Side-chain swaps in an antibody Fv against PLK4

The target was the cryptic POLO box 1 (CPB1) domain of the human serine/threonine-protein kinase PLK4.

Target sequence: TLRSITSPLVAHRLKPIRQKTKKAVVSILDSEEVCVELVKEYASQEYVKEVLQISSDGNTITIYYPNGGRGFPLADRPPSPTDNISRYSFDNLPEKYWRKYQYASRFVQLVRSK

Starting Fv, with the heavy and light chains each numbered sequentially: VH: EVQLVQSGAEVKKPGSSVKVSCKASGGSSNNYIISWVRQAPGQGLEWMGAILPIIDKTNYAQKFQGRVTITADESTSTAYMELSSLRSEDTAVYYCARIDLAELYFEYWGQGTLVTVSS VL: NFMLTQPHSVSESPGKTVTISCTRSSGNIGGNPVQWYQQRPGSAPTTVIYENTKRPSGVPDRFSGSIDSSSNSASLTISGLKTEDEADYYCQSAVLSIILFIFGGGTKLTVL

Computed backbone of the complex, before any changes:
């Protein structure tokens, strides 16, 4: 499959960026980590409900649900990790997160080749 | 839901330039690729070039290199394609189309803009 | 980079099955995902297949896509052919890192 031949993303030495998409925020942090924040609207305010934080070498993916799953108000940076986190290697990332990882990888590819 | 609305049809003389606009409604981000594809009467789709606005990255098909300029204005959610030194062979319908990086296919297409080049 | 070559036209009777080929000139067909677009006269194209085999919501399952590494090609297959399937069909691939999009020449499908 396409996934089985895909290499981990590499975000080393990229300029920090934070960009809103239609249901998410994608960012490259000062730490060279890559974040995808899933955003939902409640009572005319946007909340971050899920964060995927990807190491600069693409091999470690940390997933957490801000504020005990209630969400955290959208801000200029990702919410801090909570106690209840999940961590996966690239090779063992559950399929339900693969599209989000793939999106981040494509974004990094485009930024890097500039 | 994203909708792409293009500027109206144009009639141009050989040697002049045309600038077609493509305004996105419903979206609020430039985290997507806008591509321009034209189609001459009775002919197939011909890719002209594309832009990823958030990093101001562009690429153009070799055939149009030097004649086409693609730009974007984030504040108005509008992309532009300008084609210079027009000739009769440039008569075509010009489409803008959008790729969300999550899906990587032309998910949304504009309605098309007819550009007619005649003396 | 590479070119994608399609037959100029294909035809078939209602109820039958048609396959439209898309042959890649260099490199591996599996190296870059292939999309398929349908275009009816006077309309903008719409997607019928993406990532080689996937259908967007609303596209009937009688549309299917495949790739074949031995012939270095992709195929769009339409089974149970209907008169409304009469359209032009384009395959497309990309080299994302340089924002390069490549279309096949298009295939006119006639339903007789």
């Amino acid at each position: 499959t396409l996934r089985s031949i895909t290499s981990p993303l590499v975000a080393h030495r990229l300029k920090p960026i934070r960009q809103k998409t239609k249901k998410a925020v994608v960012s490259i942090l000062d730490s060279e980590e890559v974040c995808v924040e899933l955003v939902k609207e409640y009572a005319s305010q946007e909340y971050v409900k899920e964060v995927l934080q990807i190491s600069s070498d693409g091999n470690t993916i940390t997933i957490y649900y801000p504020n005990g799953g209630r969400g955290f108000p959208l801000a200029d940076r990702p919410p801090s990790p909570t106690d209840n986190i999940s961590r996966y290697s690239f090779d063992n990332l559950p399929e339900k997160y693969w599209r989000k990882y793939q999106y981040a990888s494509r974004f990094v590819q485009l930024v890097r080749s500039k | 839901e994203v909708q792409l609305v293009q500027s109206g049809a144009e009639v141009k003389k050989p040697g002049s330039s045309v600038k077609v606009s493509c305004k996105a409604s419903g979206g609020s981000s430039n985290n997507y690729i806008i591509s321009w594809v034209r189609q001459a009467p009775g002919q197939g789709l011909e890719w002209m070039g594309a832009i990823l606005p958030i990093i101001d990255k562009t690429n153009y098909a070799q055939k149009f290199q030097g004649r086409v300029t693609i730009t974007a204005d984030e504040s108005t959610s509008t992309a532009y394609m300008e084609l210079s030194s027009l000739r009769s062979e440039d008569t075509a319908v010009y489409y803008c189309a959008r790729i969300d990086l999550a899906e990587l296919y032309f998910e949304y297409w504009g309605q098309g803009t007819l550009v007619t080049v005649s003396s | 980079n590479f070119m994608l070559t399609q037959p100029h036209s294909v035809s078939e009777s209602p109820g039958k099955t048609v396959t439209i080929s898309c042959t890649r000139s260099s490199g591996n067909i599996g190296g870059n995902p292939v999309q398929w677009y349908q275009q009816r006269p006077g309309s903008a194209p719409t997607t019928v297949i993406y990532e080689n085999t996937k259908r967007p919501s609303g596209v009937p399952d009688r549309f299917s896509g495949s790739i074949d590494s031995s012939s270095n090609s992709a195929s769009l297959t339409i089974s149970g052919l209907k008169t409304e399937d009469e359209a032009d069909y384009y395959c497309q691939s990309a080299v994302l890192s340089i924002i390069l999009f490549i279309f096949g020449g298009g295939t006119k499908l006639t339903v007789l």

None of these binders was made or assayed, so every structure and outcome here is a prediction.

1. The first swap was light I99->L, in CDR-L3, where the isoleucine rested against target L110. The design ranked better and became the working design. Leucine touched the same residue, so the contacts alone did not explain the gain. Moving the branch point away from the backbone may have given a more comfortable hydrophobic fit.

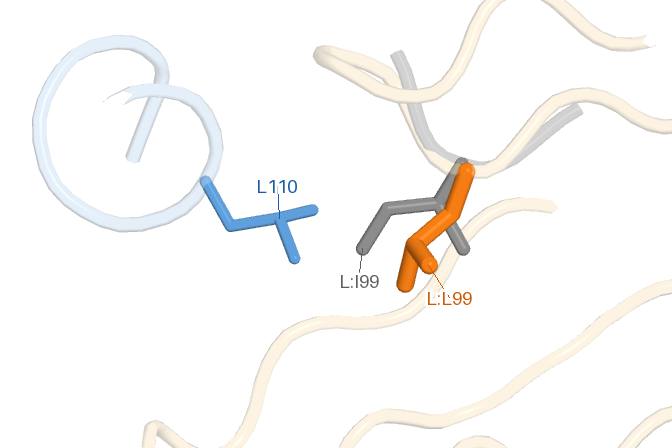
Light I99->L beside target L110, with the old side chain in gray, the new one in orange and the target in blue. Throughout, dashed lines are the polar contacts of just the one model drawn; the description keeps to bonds found in a majority of the models.

2. Heavy L104, in CDR-H3, lay against target R106. With heavy L104->F the design ranked worse, and leucine stayed. The ring reached target Y103, R106, F107 and L110 along a helix, but the pose shifted, and heavy I55 and K57 lost their packing against target L110. Making room for the ring probably cost more than its added contacts returned.

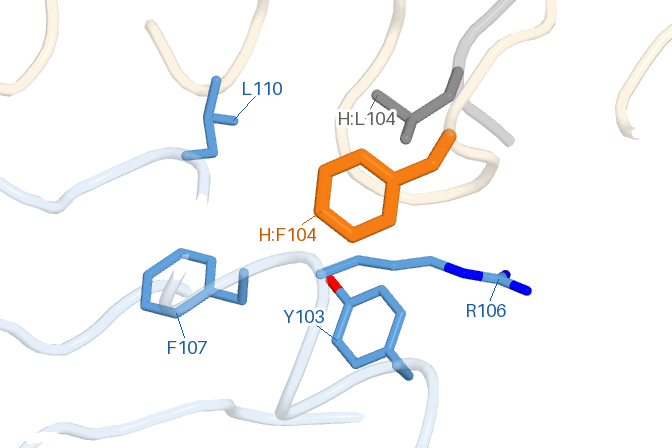
Heavy L104->F with target Y103, R106, F107 and L110, the old binder overlaid on the new pose.

3. Heavy D56->G removed a CDR-H2 side chain that only grazed target K114. This ranked worse and was dropped. Glycine made equally marginal contact, while farther off heavy E1 gained a salt bridge to target K22 and light L99 left target L110. The local contacts offered no explanation, though glycine may have made the loop too flexible.

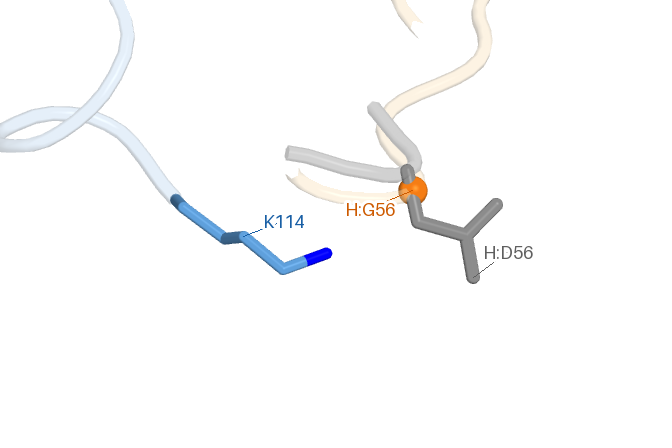
Heavy D56->G near target K114.

4. Heavy A102->L enlarged a CDR-H3 residue whose backbone hydrogen-bonded to target R99 and R106. It ranked better and was carried forward. In a shifted pose, the leucine kept the bond to target R106 and nestled among target T21, V26, Y103, R106 and F107, while heavy L101 settled against target Q19 and T21. The larger side chain likely filled a mostly nonpolar space between strand and helix that alanine could not span.

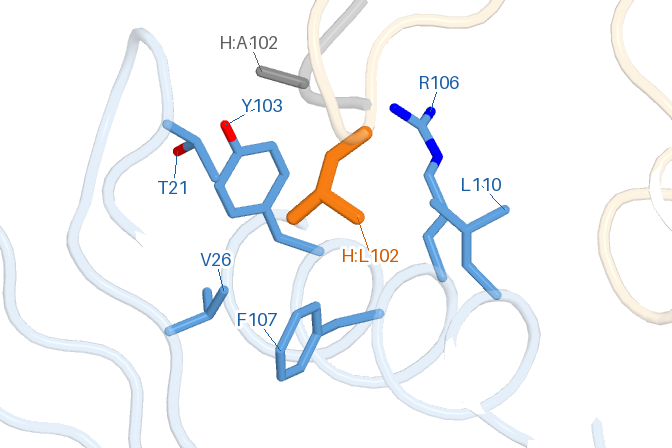
Heavy A102->L among target T21, V26, Y103, R106, F107 and L110, the old binder overlaid on the new pose.

5. In CDR-H2, heavy K57 donated hydrogen bonds to the backbone of target L110 and R112. The swap heavy K57->R ranked far worse, so the working design kept lysine. Arginine bonded to target S113 and leaned on target K114 instead, and heavy I33 and L52 came away from target L110. The charge was unchanged, which suggested that lysine's compact amino group suited the carbonyls at the helix end better than a broad guanidinium did.

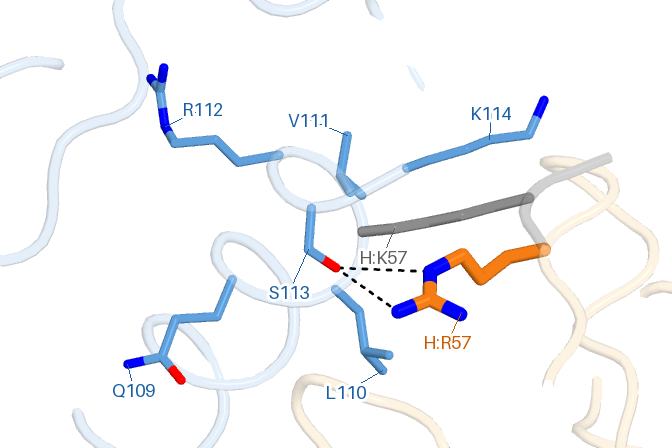
Heavy K57->R beside the target stretch from Q109 to K114.

6. Light K54->R changed a CDR-L2 residue that sat near the like charge of target R99. The result ranked better, and arginine joined the working design. The charges remained close, but the new side chain now lay against target R99, which also gained a salt bridge from heavy E103. Added packing may have outweighed the repulsion, even though heavy L101 lost touch with target L110 and heavy L102 with target R106.

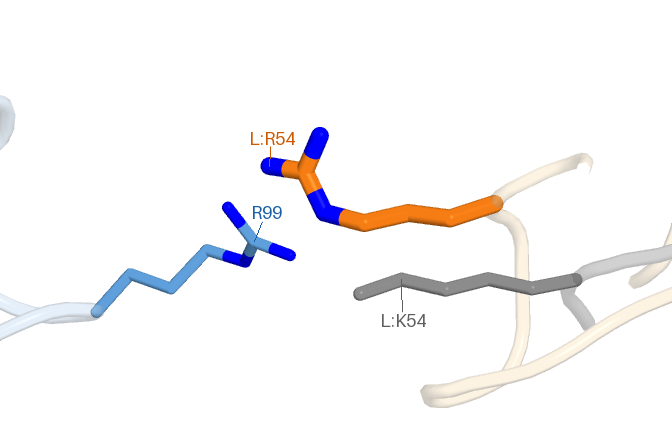
Light K54->R next to target R99.

7. Heavy K57->R was tried on this updated working design, where the lysine still bonded to the backbone of target L110 and R112. It ranked worse and was set aside. Arginine again traded those bonds for a hydrogen bond to target S113, and heavy I33 again lost target L110. Seeing the same exchange in a different background strengthened the inference that geometry mattered here beyond charge.

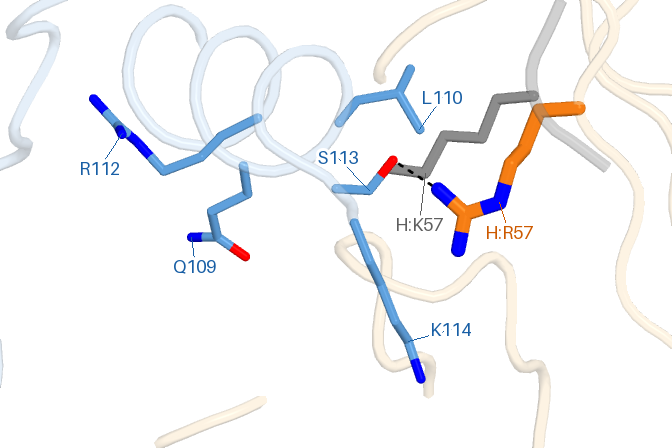
Heavy K57->R with target Q109, L110, R112, S113 and K114.

8. Heavy I55->S put a small polar residue in CDR-H2 where isoleucine had touched target V111. The design ranked about the same, and isoleucine was retained. Serine made no lasting contact with the target, and heavy K57 lost its bond to target R112, while heavy N30, N31 and D100 picked up contacts along target K20 to K22. Either the isoleucine contributed little or those gains made up for it.

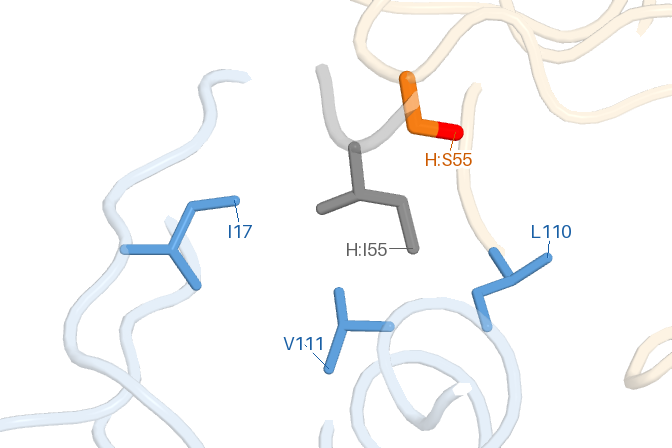
Heavy I55->S near target I17, L110 and V111.

9. Light L96, in CDR-L3, sat against target R106 and L110. Light L96->F left the ranking essentially unchanged and was not adopted. Phenylalanine covered the same residues, so this patch of helix seemed to accept either hydrophobic side chain without rewarding the larger one.

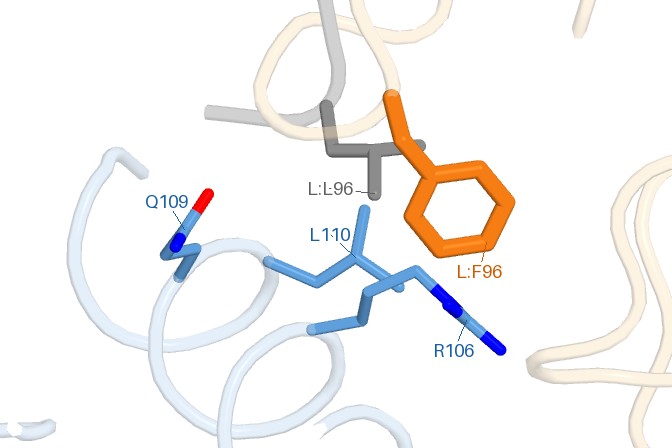
Light L96->F with target R106, Q109 and L110.

10. Heavy K57->F replaced the lysine bonded to the backbone of target L110 and R112 with an aromatic residue. This design ranked worse, and lysine remained. The ring lay against target L110, S113 and K114 but had no donor to offer the carbonyls, and heavy I33 and I55 lost their hydrophobic contacts. Nonpolar surface was apparently a poor substitute for hydrogen bonding at the helix end.

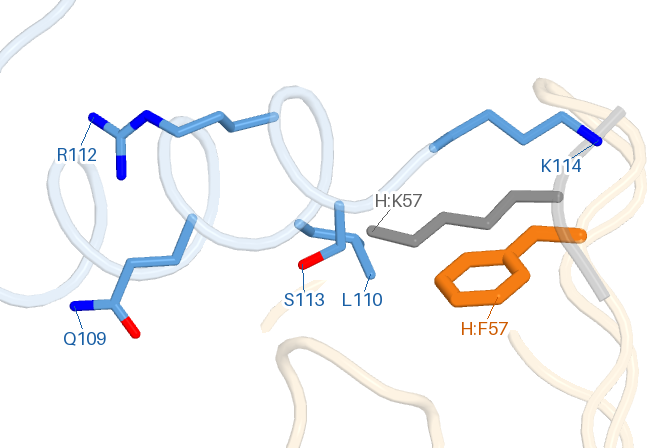
Heavy K57->F with target Q109, L110, R112, S113 and K114.

11. Heavy I55->Y placed a ring where isoleucine met target V111. It ranked worse and was not kept. Tyrosine touched target I17, L110 and V111, but in CDR-H1 heavy N30 lost target K20 and T21, and the bonding of heavy N31 to target K20 was rearranged. The rigid ring may have disturbed how the neighboring loop sat on the target.

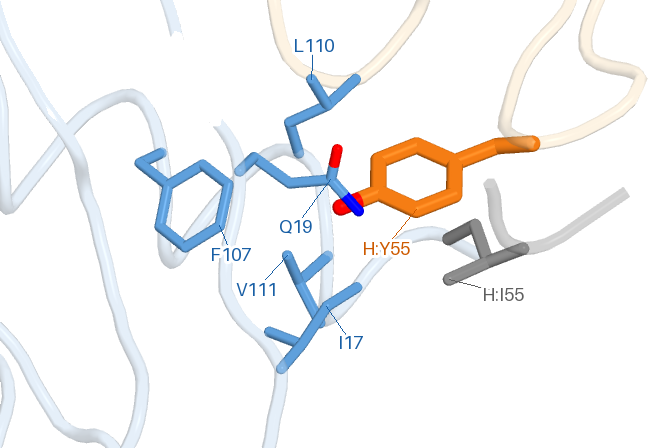
Heavy I55->Y among target I17, Q19, F107, L110 and V111.

12. Light S97, in CDR-L3, only brushed target Q109. After light S97->Y the design ranked worse, so serine stayed. Tyrosine pressed against target Q109 and its backbone bonded to target S113, but the pose moved, and heavy N30 and N31 gave up contacts along target Q19 to T21 while heavy N31 formed others. A local gain on the light chain probably came at the expense of the heavy chain's fit.

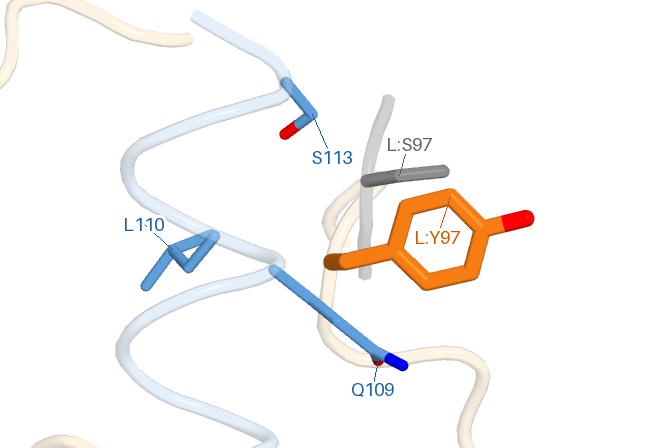
Light S97->Y with target Q109, L110 and S113, the old binder overlaid on the new pose.

13. Heavy I55->M exchanged the branched side chain on target V111 for a longer, flexible one. It ranked roughly level with the working design, which stood unchanged. Methionine reached target F107 and L110 instead, and heavy K57 lost its bond to target R112. One hydrophobic resting place seemed about as good as the other.

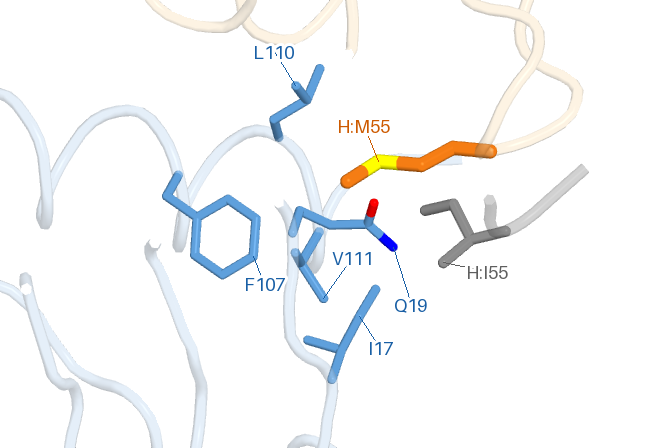
Heavy I55->M among target I17, Q19, F107, L110 and V111.

14. Heavy I55->R brought a charge to the same contact with target V111. The ranking hardly moved, and the swap was not taken up. Arginine stayed against target V111 and added a hydrogen bond to its backbone. With serine, methionine and arginine all tolerated and tyrosine penalized, the position appeared more sensitive to rigid bulk than to polarity.

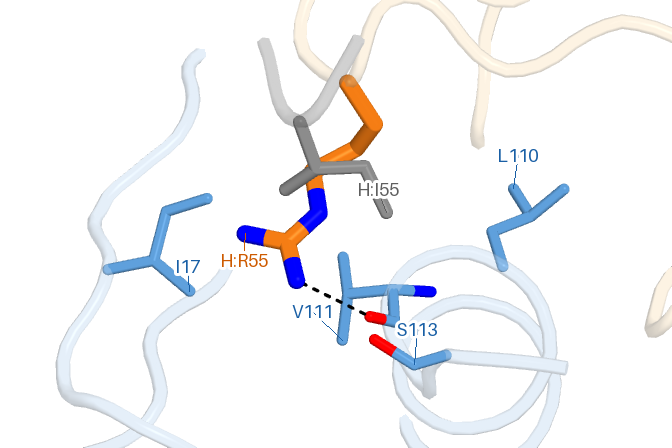
Heavy I55->R with target I17, L110, V111 and S113.

15. Heavy L102->A shortened the side chain lying among target T21, V26 and Y103. The design ranked far worse, and leucine was kept. Alanine still touched target Y103 and regained a backbone hydrogen bond to target R106, but it no longer reached target T21 or V26, and heavy L101 also lost target T21. Together with design 4, this argued that filling the space between strand and helix mattered much more than the backbone bond.

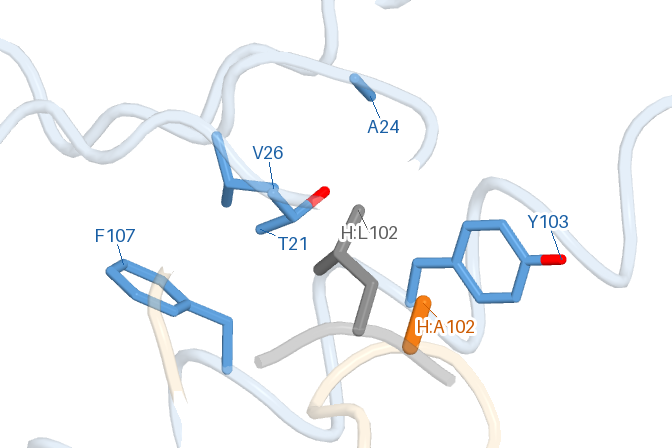
Heavy L102->A among target T21, A24, V26, Y103 and F107.

16. Light R54->Q removed the positive charge from the residue lying against target R99. It ranked about the same, so the working design retained arginine. Glutamine kept the packing without the repulsion. Heavy E103 lost its salt bridge to target R99, while light E51 gained one to target R106. Arginine and glutamine both lay against target R99 where lysine had not, so that contact, more than charge, was the likely benefit in design 6.

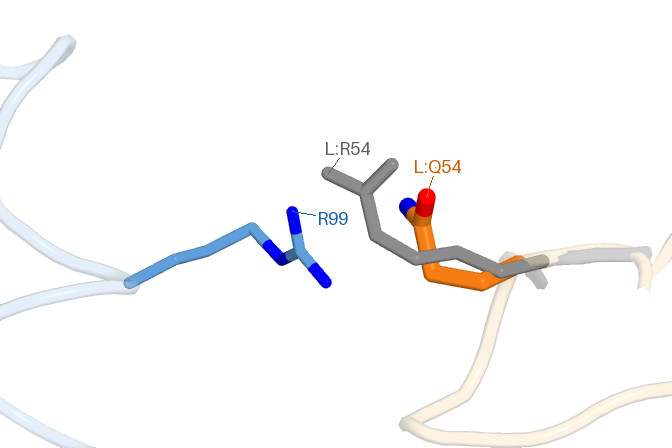
Light R54->Q next to target R99.

The best design overall was design 6, which carried light I99->L, heavy A102->L and light K54->R. It ranked far better than the starting Fv, and its interface was predicted with confidence.

Final sequence: VH: EVQLVQSGAEVKKPGSSVKVSCKASGGSSNNYIISWVRQAPGQGLEWMGAILPIIDKTNYAQKFQGRVTITADESTSTAYMELSSLRSEDTAVYYCARIDLLELYFEYWGQGTLVTVSS VL: NFMLTQPHSVSESPGKTVTISCTRSSGNIGGNPVQWYQQRPGSAPTTVIYENTRRPSGVPDRFSGSIDSSSNSASLTISGLKTEDEADYYCQSAVLSILLFIFGGGTKLTVL

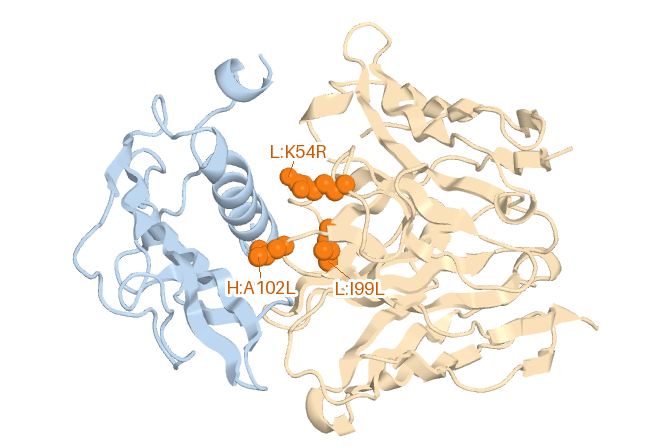
The whole final complex, with the target in pale blue, the binder in pale orange and the side chains that differ from the start as orange spheres.

The predictions most clearly favored a hydrophobic side chain of leucine's size at heavy 102, reaching target T21, V26 and Y103, and a lysine at heavy 57, bonding to the backbone where the target helix ended. Around these, heavy I33, heavy L52 and light L96 covered target L110, and heavy L104 rested on target R106. Leucine was preferred to isoleucine at light 99, although it was not among the final design's steady contacts.

The favored design also matched the target's polar and basic surface. Heavy N30 and N31 hydrogen-bonded along target Q19 and K20, heavy E107 paired with target K22, heavy E103 with target K23 and R99, and light E51 with target R99. None of these binder residues was swapped, so their individual worth remained untested. At light 54, the predictions favored a side chain able to lie against target R99, with arginine and glutamine serving about equally.

The swaps to avoid, by these predictions, were alanine at heavy 102, arginine or phenylalanine at heavy 57, glycine at heavy 56, phenylalanine at heavy 104, and tyrosine at heavy 55 or light 97. Heavy 55 accepted the other residues tried, and light 96 tolerated a ring, but no aromatic swap improved predicted binding, even when it touched more of the target.